Predicted effects of residue replacements in a nanobody against a conserved Lactobacillaceae protein

The target is a conserved cytosolic protein from Lactobacillaceae, or possibly one domain of it: MNNYSYPIFPDWSKEELMDMMALYNAVESAYEDANGVNAEKVVKLYNRFREINPAKMEQKQIDRDFQNISDYSIYKTFQAATKAKTKNIRM

The starting nanobody, numbered sequentially like the target and not by an antibody scheme, is: QVQLQESGGGLVQPGGSLRLSCAASGRISSEDVMSWFRQAPGKEREFVATAGGFSRMLFYADSVQGRFTVSRDNAKNTVYLQMNSLKPEDTAVYYCAIIRYTVDGERIIYWGQGTQVTVSS

In silico complex, binder last:
């Protein structure tokens, strides 16, 4: 993909942008990495995502837009991480 | 301990192209985000482009969308920035960054030394 895979909001600070990119990367790893991704890291990054974007409708819009582009679900990855029986999760 | 070395900067006319490279040494994985930032004189460092670990997640600042392409070669621990249709406002020092998050939620950023890109007649 040569375009935005995900919108970058001008209101995000550089630190918030970095945290959002890290969440997106962790979700990609959950789907694409044979070893999965650390569940605790997913939970912490998701909680940060909610702090950055506190309105639930905004959170849902971001997840929907991300999934439309990538086929990955941020929310389902978070759910799997909260239910994890192992250190890492895979989607 | 991660070290970054950018290359490929230079002087180019408006409308021209440059390709930047950034090679990382040390332990890098697909969990690390590789990004480009830039800083023009008198301005804050700003985001340019990012490649996720599997190169499917590509992000661009609005100002470079459609003109710049980021790519990543994990076998070489290298991120590239192809810059086309360059404009004088693209003049800046371009910095490579690796952004890493620990299990404890700590953000760690490794910066390169930067490479100068100058777009001028």
């Amino acid at each position: 993909m040569n375009n935005y895979s995900y919108p970058i909001f001008p209101d995000w600070s550089k630190e918030e942008l970095m945290d959002m990119m890290a969440l997106y990367n962790a979700v990609e790893s959950a789907y694409e990495d044979a070893n999965g991704v650390n569940a605790e890291k997913v939970v912490k990054l998701y909680n940060r995502f909610r702090e950055i974007n506190p309105a639930k409708m905004e959170q849902k819009q971001i997840d929907r837009d991300f999934q439309n582009i990538s086929d990955y679900s941020i929310y389902k990855t978070f759910q799997a991480a909260t239910k994890a029986k192992t250190k890492n999760i895979r989607m | 301990q991660v070290q970054l070395q950018e290359s490929g900067g230079g002087l180019v006319q408006p409308g021209g192209s440059l390709r930047l490279s950034c090679a990382a040494s040390g332990r890098i994985s697909s969990e690390d985000v590789m990004s480009w930032f830039r800083q023009a004189p008198g301005k804050e460092r700003e985001f340019v482009a990012t490649a996720g670990g599997f190169s499917r997640m590509l992000f661009y600042a609005d100002s470079v969308q459609g003109r710049f392409t980021v790519s990543r070669d994990n076998a070489k621990n290298t991120v590239y920035l192809q810059m086309n249709s360059l404009k004088p406002e693209d003049t800046a020092v371009y910095y490579c960054a690796i952004i890493r998050y620990t299990v404890d939620g700590e953000r760690i950023i490794y910066w390169g030394q930067g490479t100068q890109v100058t777009v001028s007649s």

Every structure and outcome below reflects a model's prediction of the interface, not a laboratory measurement.

Trial 1. If Met57 to Leu (CDR2) and Gly105 to Ala (CDR3) are introduced into the starting nanobody, binding is predicted to improve. Leu57 keeps methionine's contacts with target Glu28 and Phe66 and adds Tyr6 and Tyr24, though the backbone hydrogen bond to Glu28 is lost. Where glycine only grazes target Lys44, the alanine methyl rests against Lys44 and Leu45. Added nonpolar contact at either site could explain the gain. This variant becomes the template, the best design so far, on which the next trial is built.

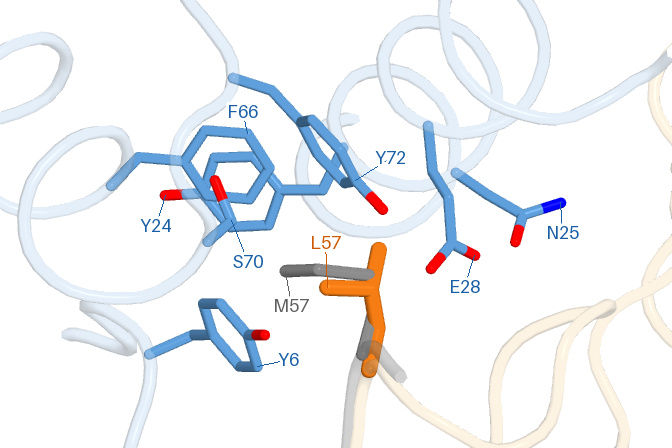
Met57 to Leu near target Tyr6, Tyr24, Glu28 and Phe66, with the old side chain gray, the new one orange and target residues blue. These views use one predicted model apiece and draw its polar contacts as dashes; the description keeps to bonds found in a majority of the models.

Trial 2. Following Val103 to Asp and Asp104 to Ser, both in CDR3, the complex shows improved predicted binding. Valine simply touches target Asn38, whereas Asp103 also hydrogen-bonds to it, forms a salt bridge with Lys87 and makes a backbone hydrogen bond with Lys41. Ser104 gives up a salt bridge with target Lys44 but removes a negative charge beside Glu40. The acidic group seems better placed at 103, and both replacements enter the template.

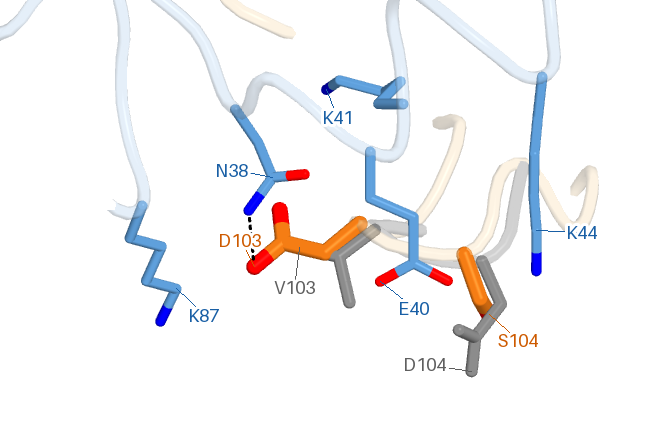
Val103 to Asp and Asp104 to Ser beside target Asn38, Glu40, Lys41, Lys44 and Lys87.

Trial 3. The variant with Val33 to Leu (CDR1) and Leu57 to Val (CDR2) is predicted to be affinity-enhancing. The longer Leu33 still touches target Asn25 and now reaches Met21, a suitable hydrophobic partner. Val57 loses leucine's contacts with target Tyr24, Glu28 and Phe66, while the binder's framework Phe47 gains Lys14 and Met18. Closer packing around the target's methionines may outweigh the loss. Both replacements are carried forward.

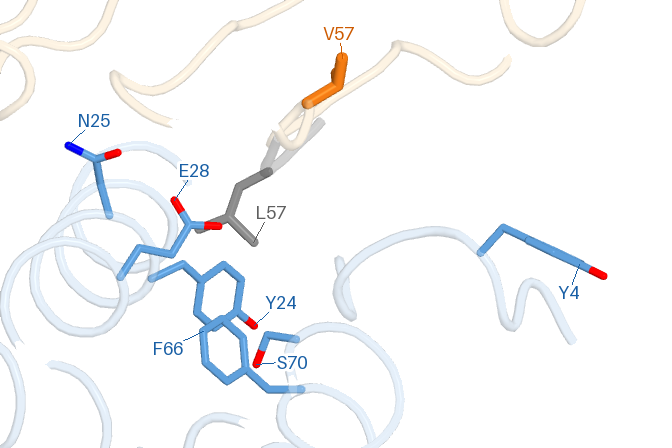
Leu57 to Val near target Tyr24, Glu28 and Phe66.

Trial 4. With Phe54 to His (CDR2) and Ser104 to Glu (CDR3), predicted binding holds at about the template's level. Phenylalanine lies across target Asn25, Glu28, Ser29 and Glu32; histidine covers much of this polar patch and hydrogen-bonds to Asn25, Glu28, Ser29 and Asp33. Glu104 returns a negative charge to the vicinity of target Glu40. The effects may cancel or may each be small, and the template stays.

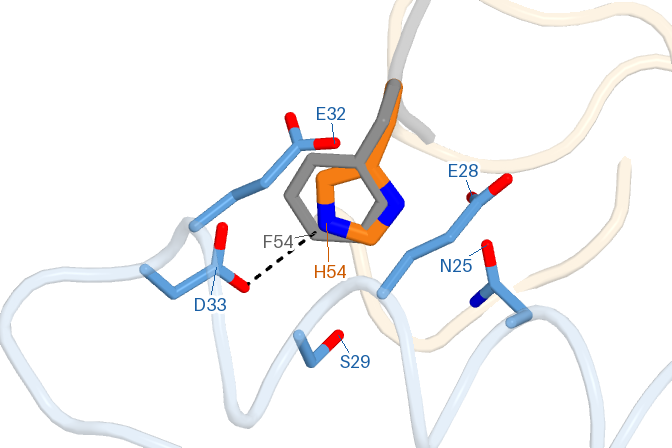
Phe54 to His among target Asn25, Glu28, Ser29, Glu32 and Asp33.

Trial 5. In the case of Leu33 to Phe (CDR1) and Asp103 to Gln (CDR3), modelled binding suffers. Phe33 adds target Ala22 to leucine's contacts, and Gln103 preserves aspartate's hydrogen bonds with Asn38 and Lys41. These contacts do not explain the decline, although a bulky ring or the lost charge might. Neither replacement is kept.

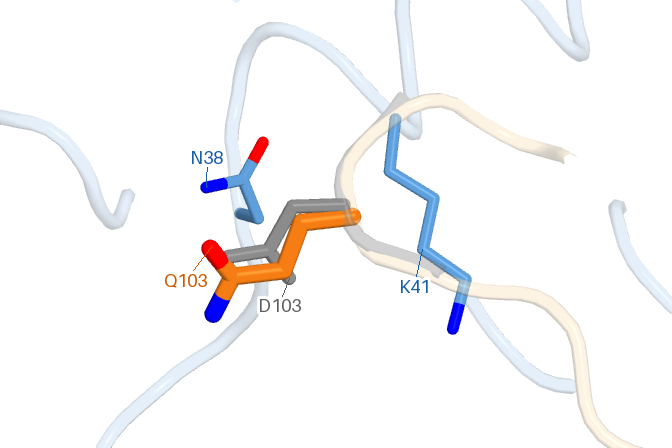
Asp103 to Gln beside target Asn38 and Lys41.

Trial 6. The computed verdict on Val57 to Leu and Ala105 to Gly, each restoring an earlier residue, is reduced binding. Leu57 again meets target Tyr6, Tyr24, Glu28 and Phe66, but Gly105 loses alanine's fit against Lys44 and Leu45, and the binder's Glu44 loses its salt bridge to target Lys14. Read with trial 1, this suggests that the methyl at 105 is useful and that extra contact at 57 need not be. The template is unchanged.

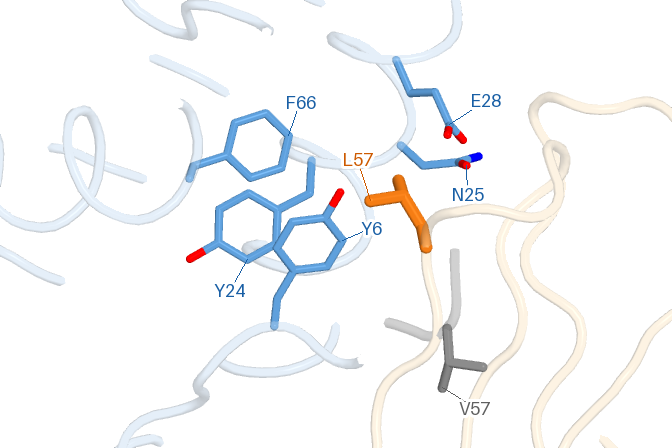
Val57 to Leu near target Tyr6, Tyr24, Glu28 and Phe66.

Trial 7. If Phe54 to Gln (CDR2) and Ser104 to His (CDR3) are introduced, essentially no change in binding is expected. Gln54 retains contact with target Glu28 and Glu32 but not Asn25 or Ser29. His104 hydrogen-bonds to target Glu40, which serine hardly reaches. Position 54 appears to tolerate a sizeable polar side chain, but with no net gain the template stands.

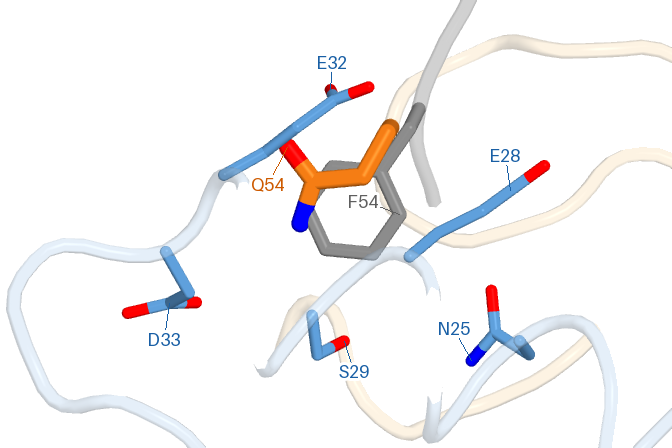
Phe54 to Gln among target Asn25, Glu28, Ser29, Glu32 and Asp33.

Trial 8. Following Gly52 to Arg and Leu58 to Phe, both in CDR2, the complex shows impaired predicted binding. Glycine makes little contact, whereas Arg52 forms salt bridges with target Glu28, Glu32 and Asp33. However, the neighbouring Gly53 loses its backbone hydrogen bond to target Asn25, and Phe58 gives up leucine's contacts with Tyr6 and Met21. Charge complementarity apparently does not compensate for the disturbed fit, and the pair is discarded.

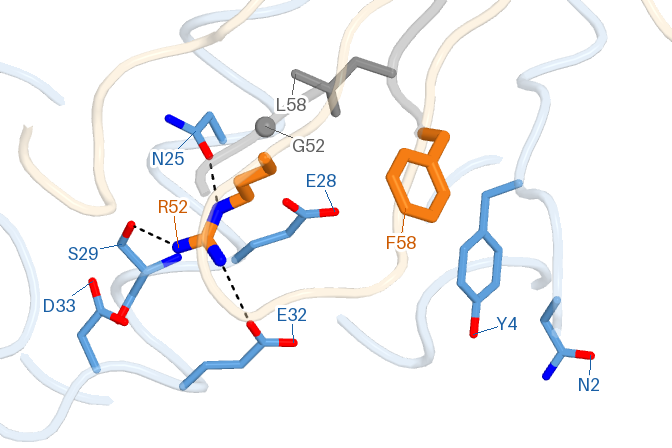
Gly52 to Arg and Leu58 to Phe with target Tyr4, Asn25, Glu28, Glu32 and Asp33.

Trial 9. The variant with Ser30 to Asn (CDR1) and Leu58 to Phe (CDR2) is predicted to be affinity-lowering. Asn30 keeps the backbone hydrogen bond to target Asn25 but loses serine's bond to Asp33. Phe58 again leaves target Tyr6 and Met21, this time for Asn3. The repeated displacement suggests that the ring fits poorly where leucine sits, though it is never tested alone. The template is retained.

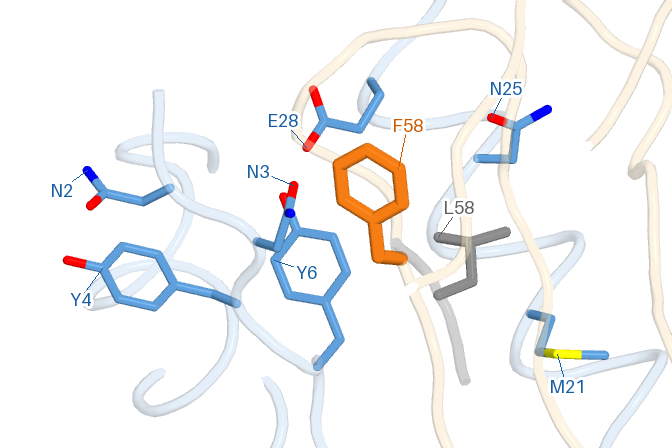
Leu58 to Phe near target Asn3, Tyr6 and Met21.

Trial 10. With Arg56 to Leu (CDR2) and Ser104 to Asn (CDR3), predicted binding worsens. Arginine lies against target Tyr6 and Ile69; leucine instead touches Glu32 and makes a backbone hydrogen bond to Glu28. Asn104 gains a hydrogen bond to target Lys44. Since position 104 has accepted other residues, losing a long, positive side chain near an acidic surface is the likelier cause. Neither replacement is adopted.

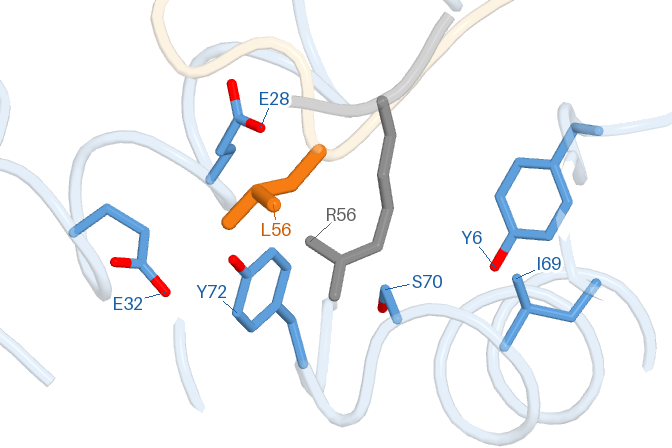
Arg56 to Leu near target Tyr6, Glu28, Glu32 and Ile69.

Trial 11. In the case of Phe59 to Leu (CDR2) and Tyr101 to Asp (CDR3), modelled binding declines. Leu59 keeps target Met21 but trades Ile8 and Leu17 for Tyr6 and Tyr24. Tyrosine spans target Met18, Asp19, Ala22 and Leu45 and hydrogen-bonds to Asp19 and the Met18 backbone; aspartate keeps only Ala22 and the backbone bond to Lys41. A short acid seems ill suited to this largely nonpolar site beside Asp19, though both lost rings may matter. The template stays.

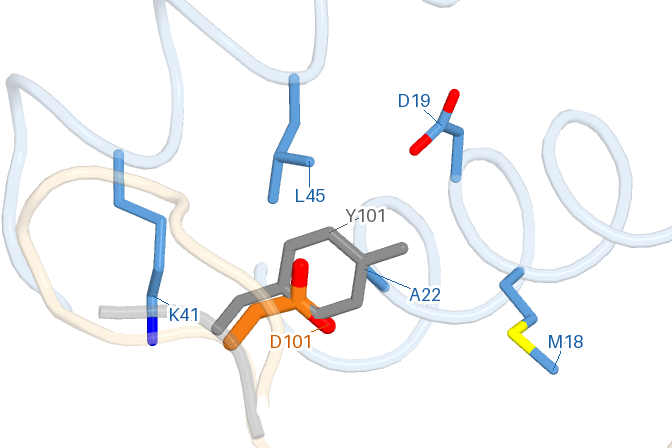
Tyr101 to Asp among target Met18, Asp19, Ala22, Lys41 and Leu45.

Trial 12. The computed verdict on Ser30 to Arg (CDR1) and Phe54 to Gly (CDR2) is weaker binding. Arg30 loses serine's hydrogen bonds with target Asn25 and Asp33, and forms no salt bridge in exchange. Glycine has no side chain to cover the patch from Asn25 to Glu32. Both losses plausibly loosen the hold on this target helix, and the variant is set aside.

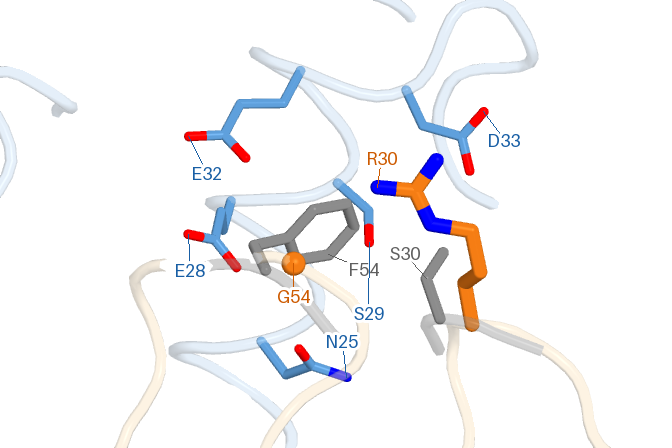
Ser30 to Arg and Phe54 to Gly beside target Asn25, Glu28, Ser29, Glu32 and Asp33.

Trial 13. If Tyr101 to Phe and Ser104 to Arg are introduced in CDR3, binding is expected to stay about the same. Phe101 lacks the hydroxyl and the hydrogen bonds to target Met18 and Asp19, yet its ring touches the same residues as tyrosine. Arg104 brings a positive charge near target Lys44 without evident cost. Set against trial 11, this suggests that the ring at 101 matters more than its hydroxyl. The template is unchanged.

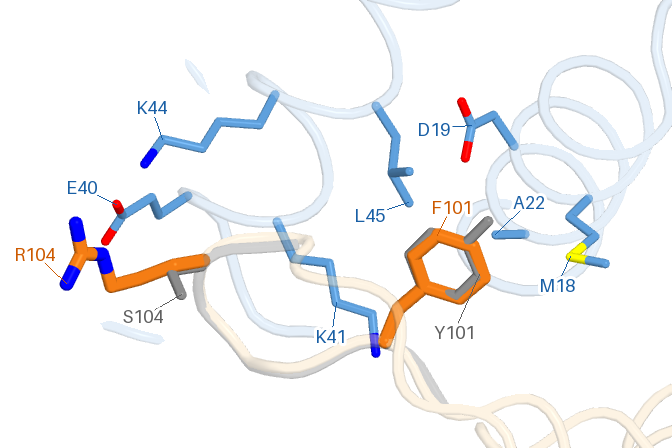
Tyr101 to Phe and Ser104 to Arg with target Met18, Asp19, Ala22, Lys44 and Leu45.

Trial 14. Following Thr50 to Asp (CDR2) and Asp103 to Ser (CDR3), the complex shows poorer predicted binding. Asp50 still touches target Met21, but puts a charge against a nonpolar side chain, which is probably costly. Ser103 keeps the backbone bond with target Lys41 while losing Asn38 altogether. Either change could be responsible, and neither is kept.

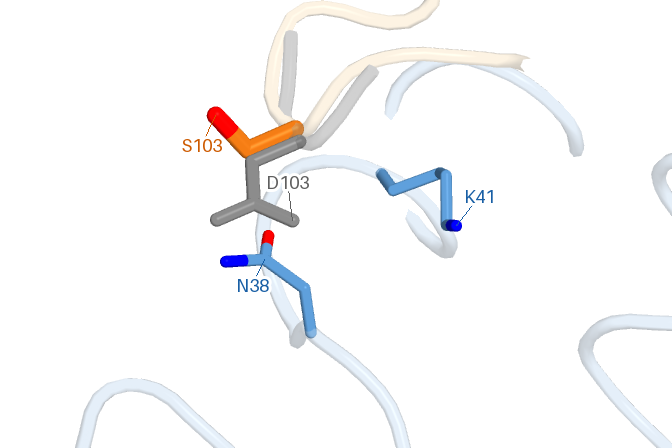
Asp103 to Ser beside target Asn38 and Lys41.

Trial 15. The variant with Asp32 to Arg and Leu33 to Ile, both in CDR1, is predicted to be strongly affinity-lowering. Binder residue 32 only brushes target Asn25 in either form, and Ile33 keeps leucine's contacts while adding Ala22. Elsewhere, the binder's Phe47 loses target Lys14 and Met18, but this also happens in milder declines. The contacts leave the size of the drop unexplained; charge reversal or branching near the backbone may alter the loop. The template stands.

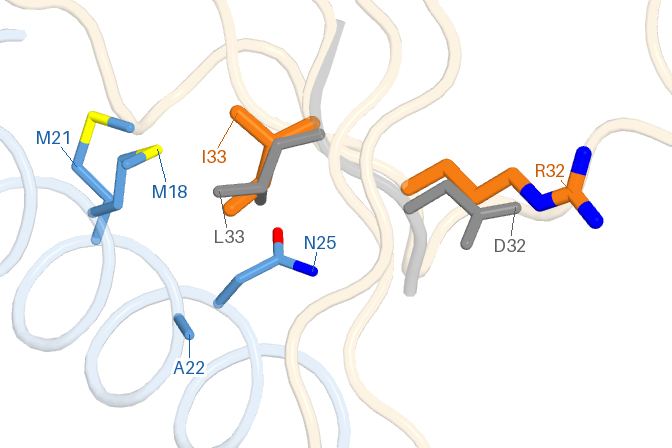
Asp32 to Arg and Leu33 to Ile near target Met21, Ala22 and Asn25.

Trial 16. With Asp32 to Gly (CDR1) and Arg56 to Asp (CDR2), predicted binding falls. Gly32 makes no consistent contact. Asp56 exchanges arginine's contacts with target Tyr6 and Ile69 for Met1 and sits close to Glu28 and Glu32, where repulsion is likely. The binder's Asp32 may also have an indirect role in supporting its loop. The pair is rejected.

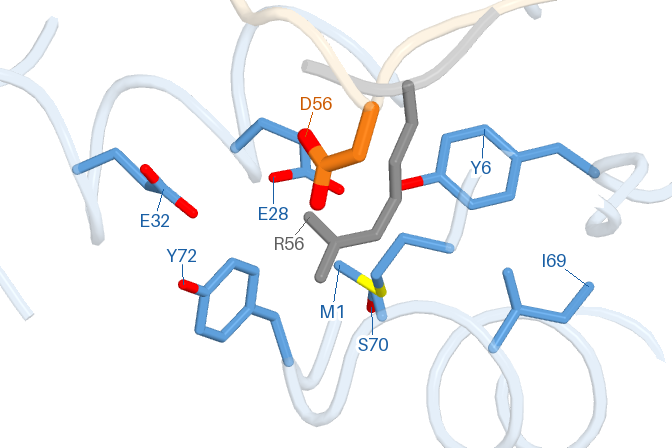
Arg56 to Asp near target Tyr6, Glu28, Glu32 and Ile69.

Trial 17. In the case of Leu33 to Thr (CDR1) and Gly53 to Arg (CDR2), modelled binding suffers severely. The shorter, polar Thr33 no longer reaches target Met21. Arg53 forms a salt bridge with target Asp33 but loses glycine's backbone hydrogen bond to Asn25, and the binder's Ser30 loses its bonds to both. As in trial 8, an arginine in place of a CDR2 glycine seems to disrupt the close approach to Asn25. The template is retained.

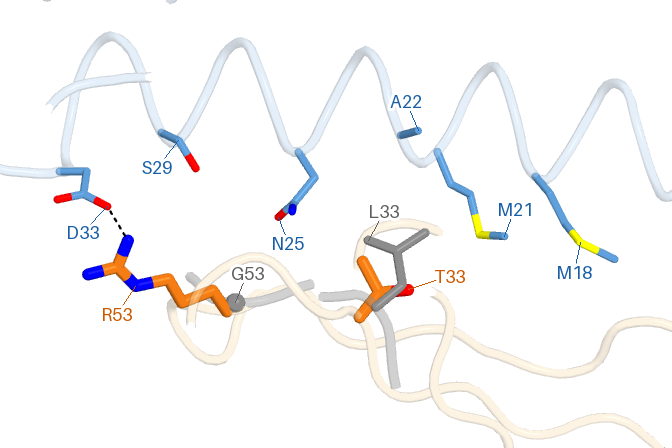
Leu33 to Thr and Gly53 to Arg with target Met21, Asn25, Ser29 and Asp33.

Trial 18. The computed verdict on Leu33 to Ala (CDR1) and Phe54 to Ala (CDR2) is greatly reduced binding. Neither alanine holds a lasting contact, so the coverage of target Met21, Asn25, Glu28, Ser29 and Glu32 from these positions disappears. The binder's Ser30 also loses its backbone bond to Asn25. Side-chain bulk at one or both sites appears important, and the variant is discarded.

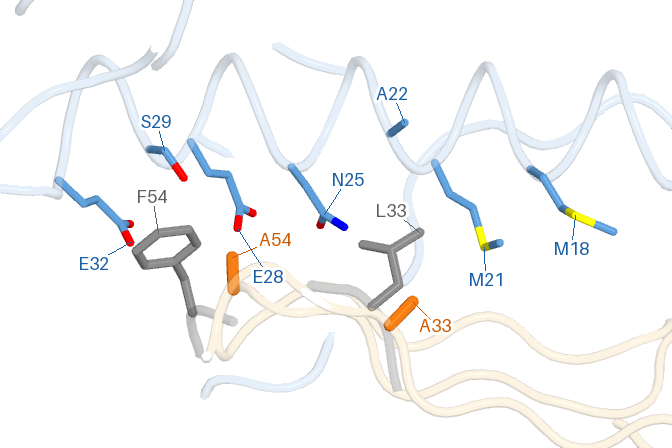
Leu33 to Ala and Phe54 to Ala near target Met21, Asn25, Glu28, Ser29 and Glu32.

Trial 19. If Thr50 to Asn and Leu58 to Ile are introduced in CDR2, binding is predicted to weaken. Asn50 stays against target Met21 but, like aspartate, lacks threonine's methyl group. Ile58 loses Met21 and only skims Tyr4 and Tyr6, which suggests that leucine's shape matters as well as its hydrophobicity. Neither replacement is carried forward.

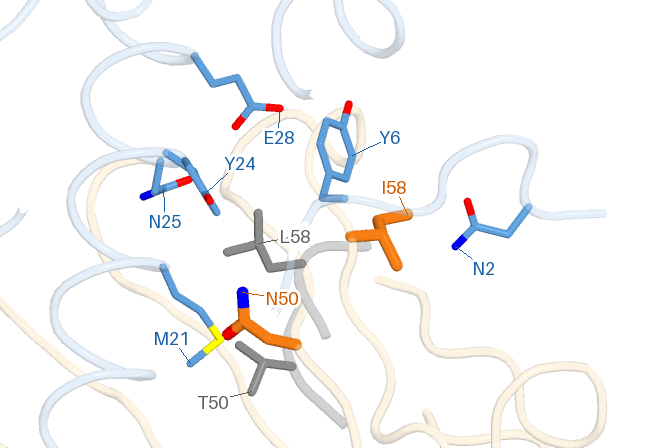
Thr50 to Asn and Leu58 to Ile near target Tyr6, Met21 and Tyr24.

The best design overall is the template from trial 3, which differs from the start by Leu33, Val57, Asp103, Ser104 and Ala105. It is predicted to bind far better than the starting nanobody, with a confidently modelled interface. Its sequence is: QVQLQESGGGLVQPGGSLRLSCAASGRISSEDLMSWFRQAPGKEREFVATAGGFSRVLFYADSVQGRFTVSRDNAKNTVYLQMNSLKPEDTAVYYCAIIRYTDSAERIIYWGQGTQVTVSS

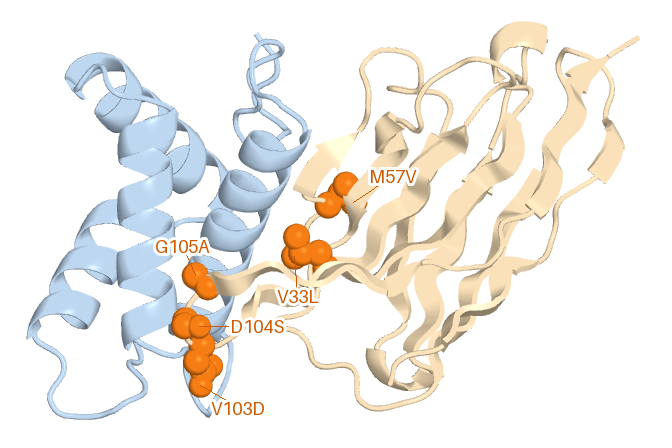
The final complex, with the target pale blue, the binder pale orange and the side chains that differ from the start as orange spheres.

The predictions favor a binder that covers the target's helical face from Lys14 to Glu32, although paired replacements make each individual preference an inference. Target Met18 and Met21 form the nonpolar centre, best met by leucines at binder positions 33 and 58, threonine at 50 and an aromatic ring at 101. The binder's Phe47, Phe59, Ile99 and Ile109 complete this cover, flanked by salt bridges from its Glu31, Glu44 and Arg107 to target Lys41, Lys14 and Asp19, respectively.

Around target Asn25 and its acidic neighbours, the predictions favor binder Ser30, Asp32, glycines at 52 and 53, arginine at 56 and a substantial side chain at 54, whether Phe, His or Gln. In CDR3 they favor Asp103 at target Asn38 and Ala105 against Lys44 and Leu45, while position 104 is permissive. They argue against shrinking binder residues 33 or 54, reshaping Leu58, placing acids at 50, 56 or 101, and adding arginines to CDR1 or CDR2 simply because the target surface nearby is acidic.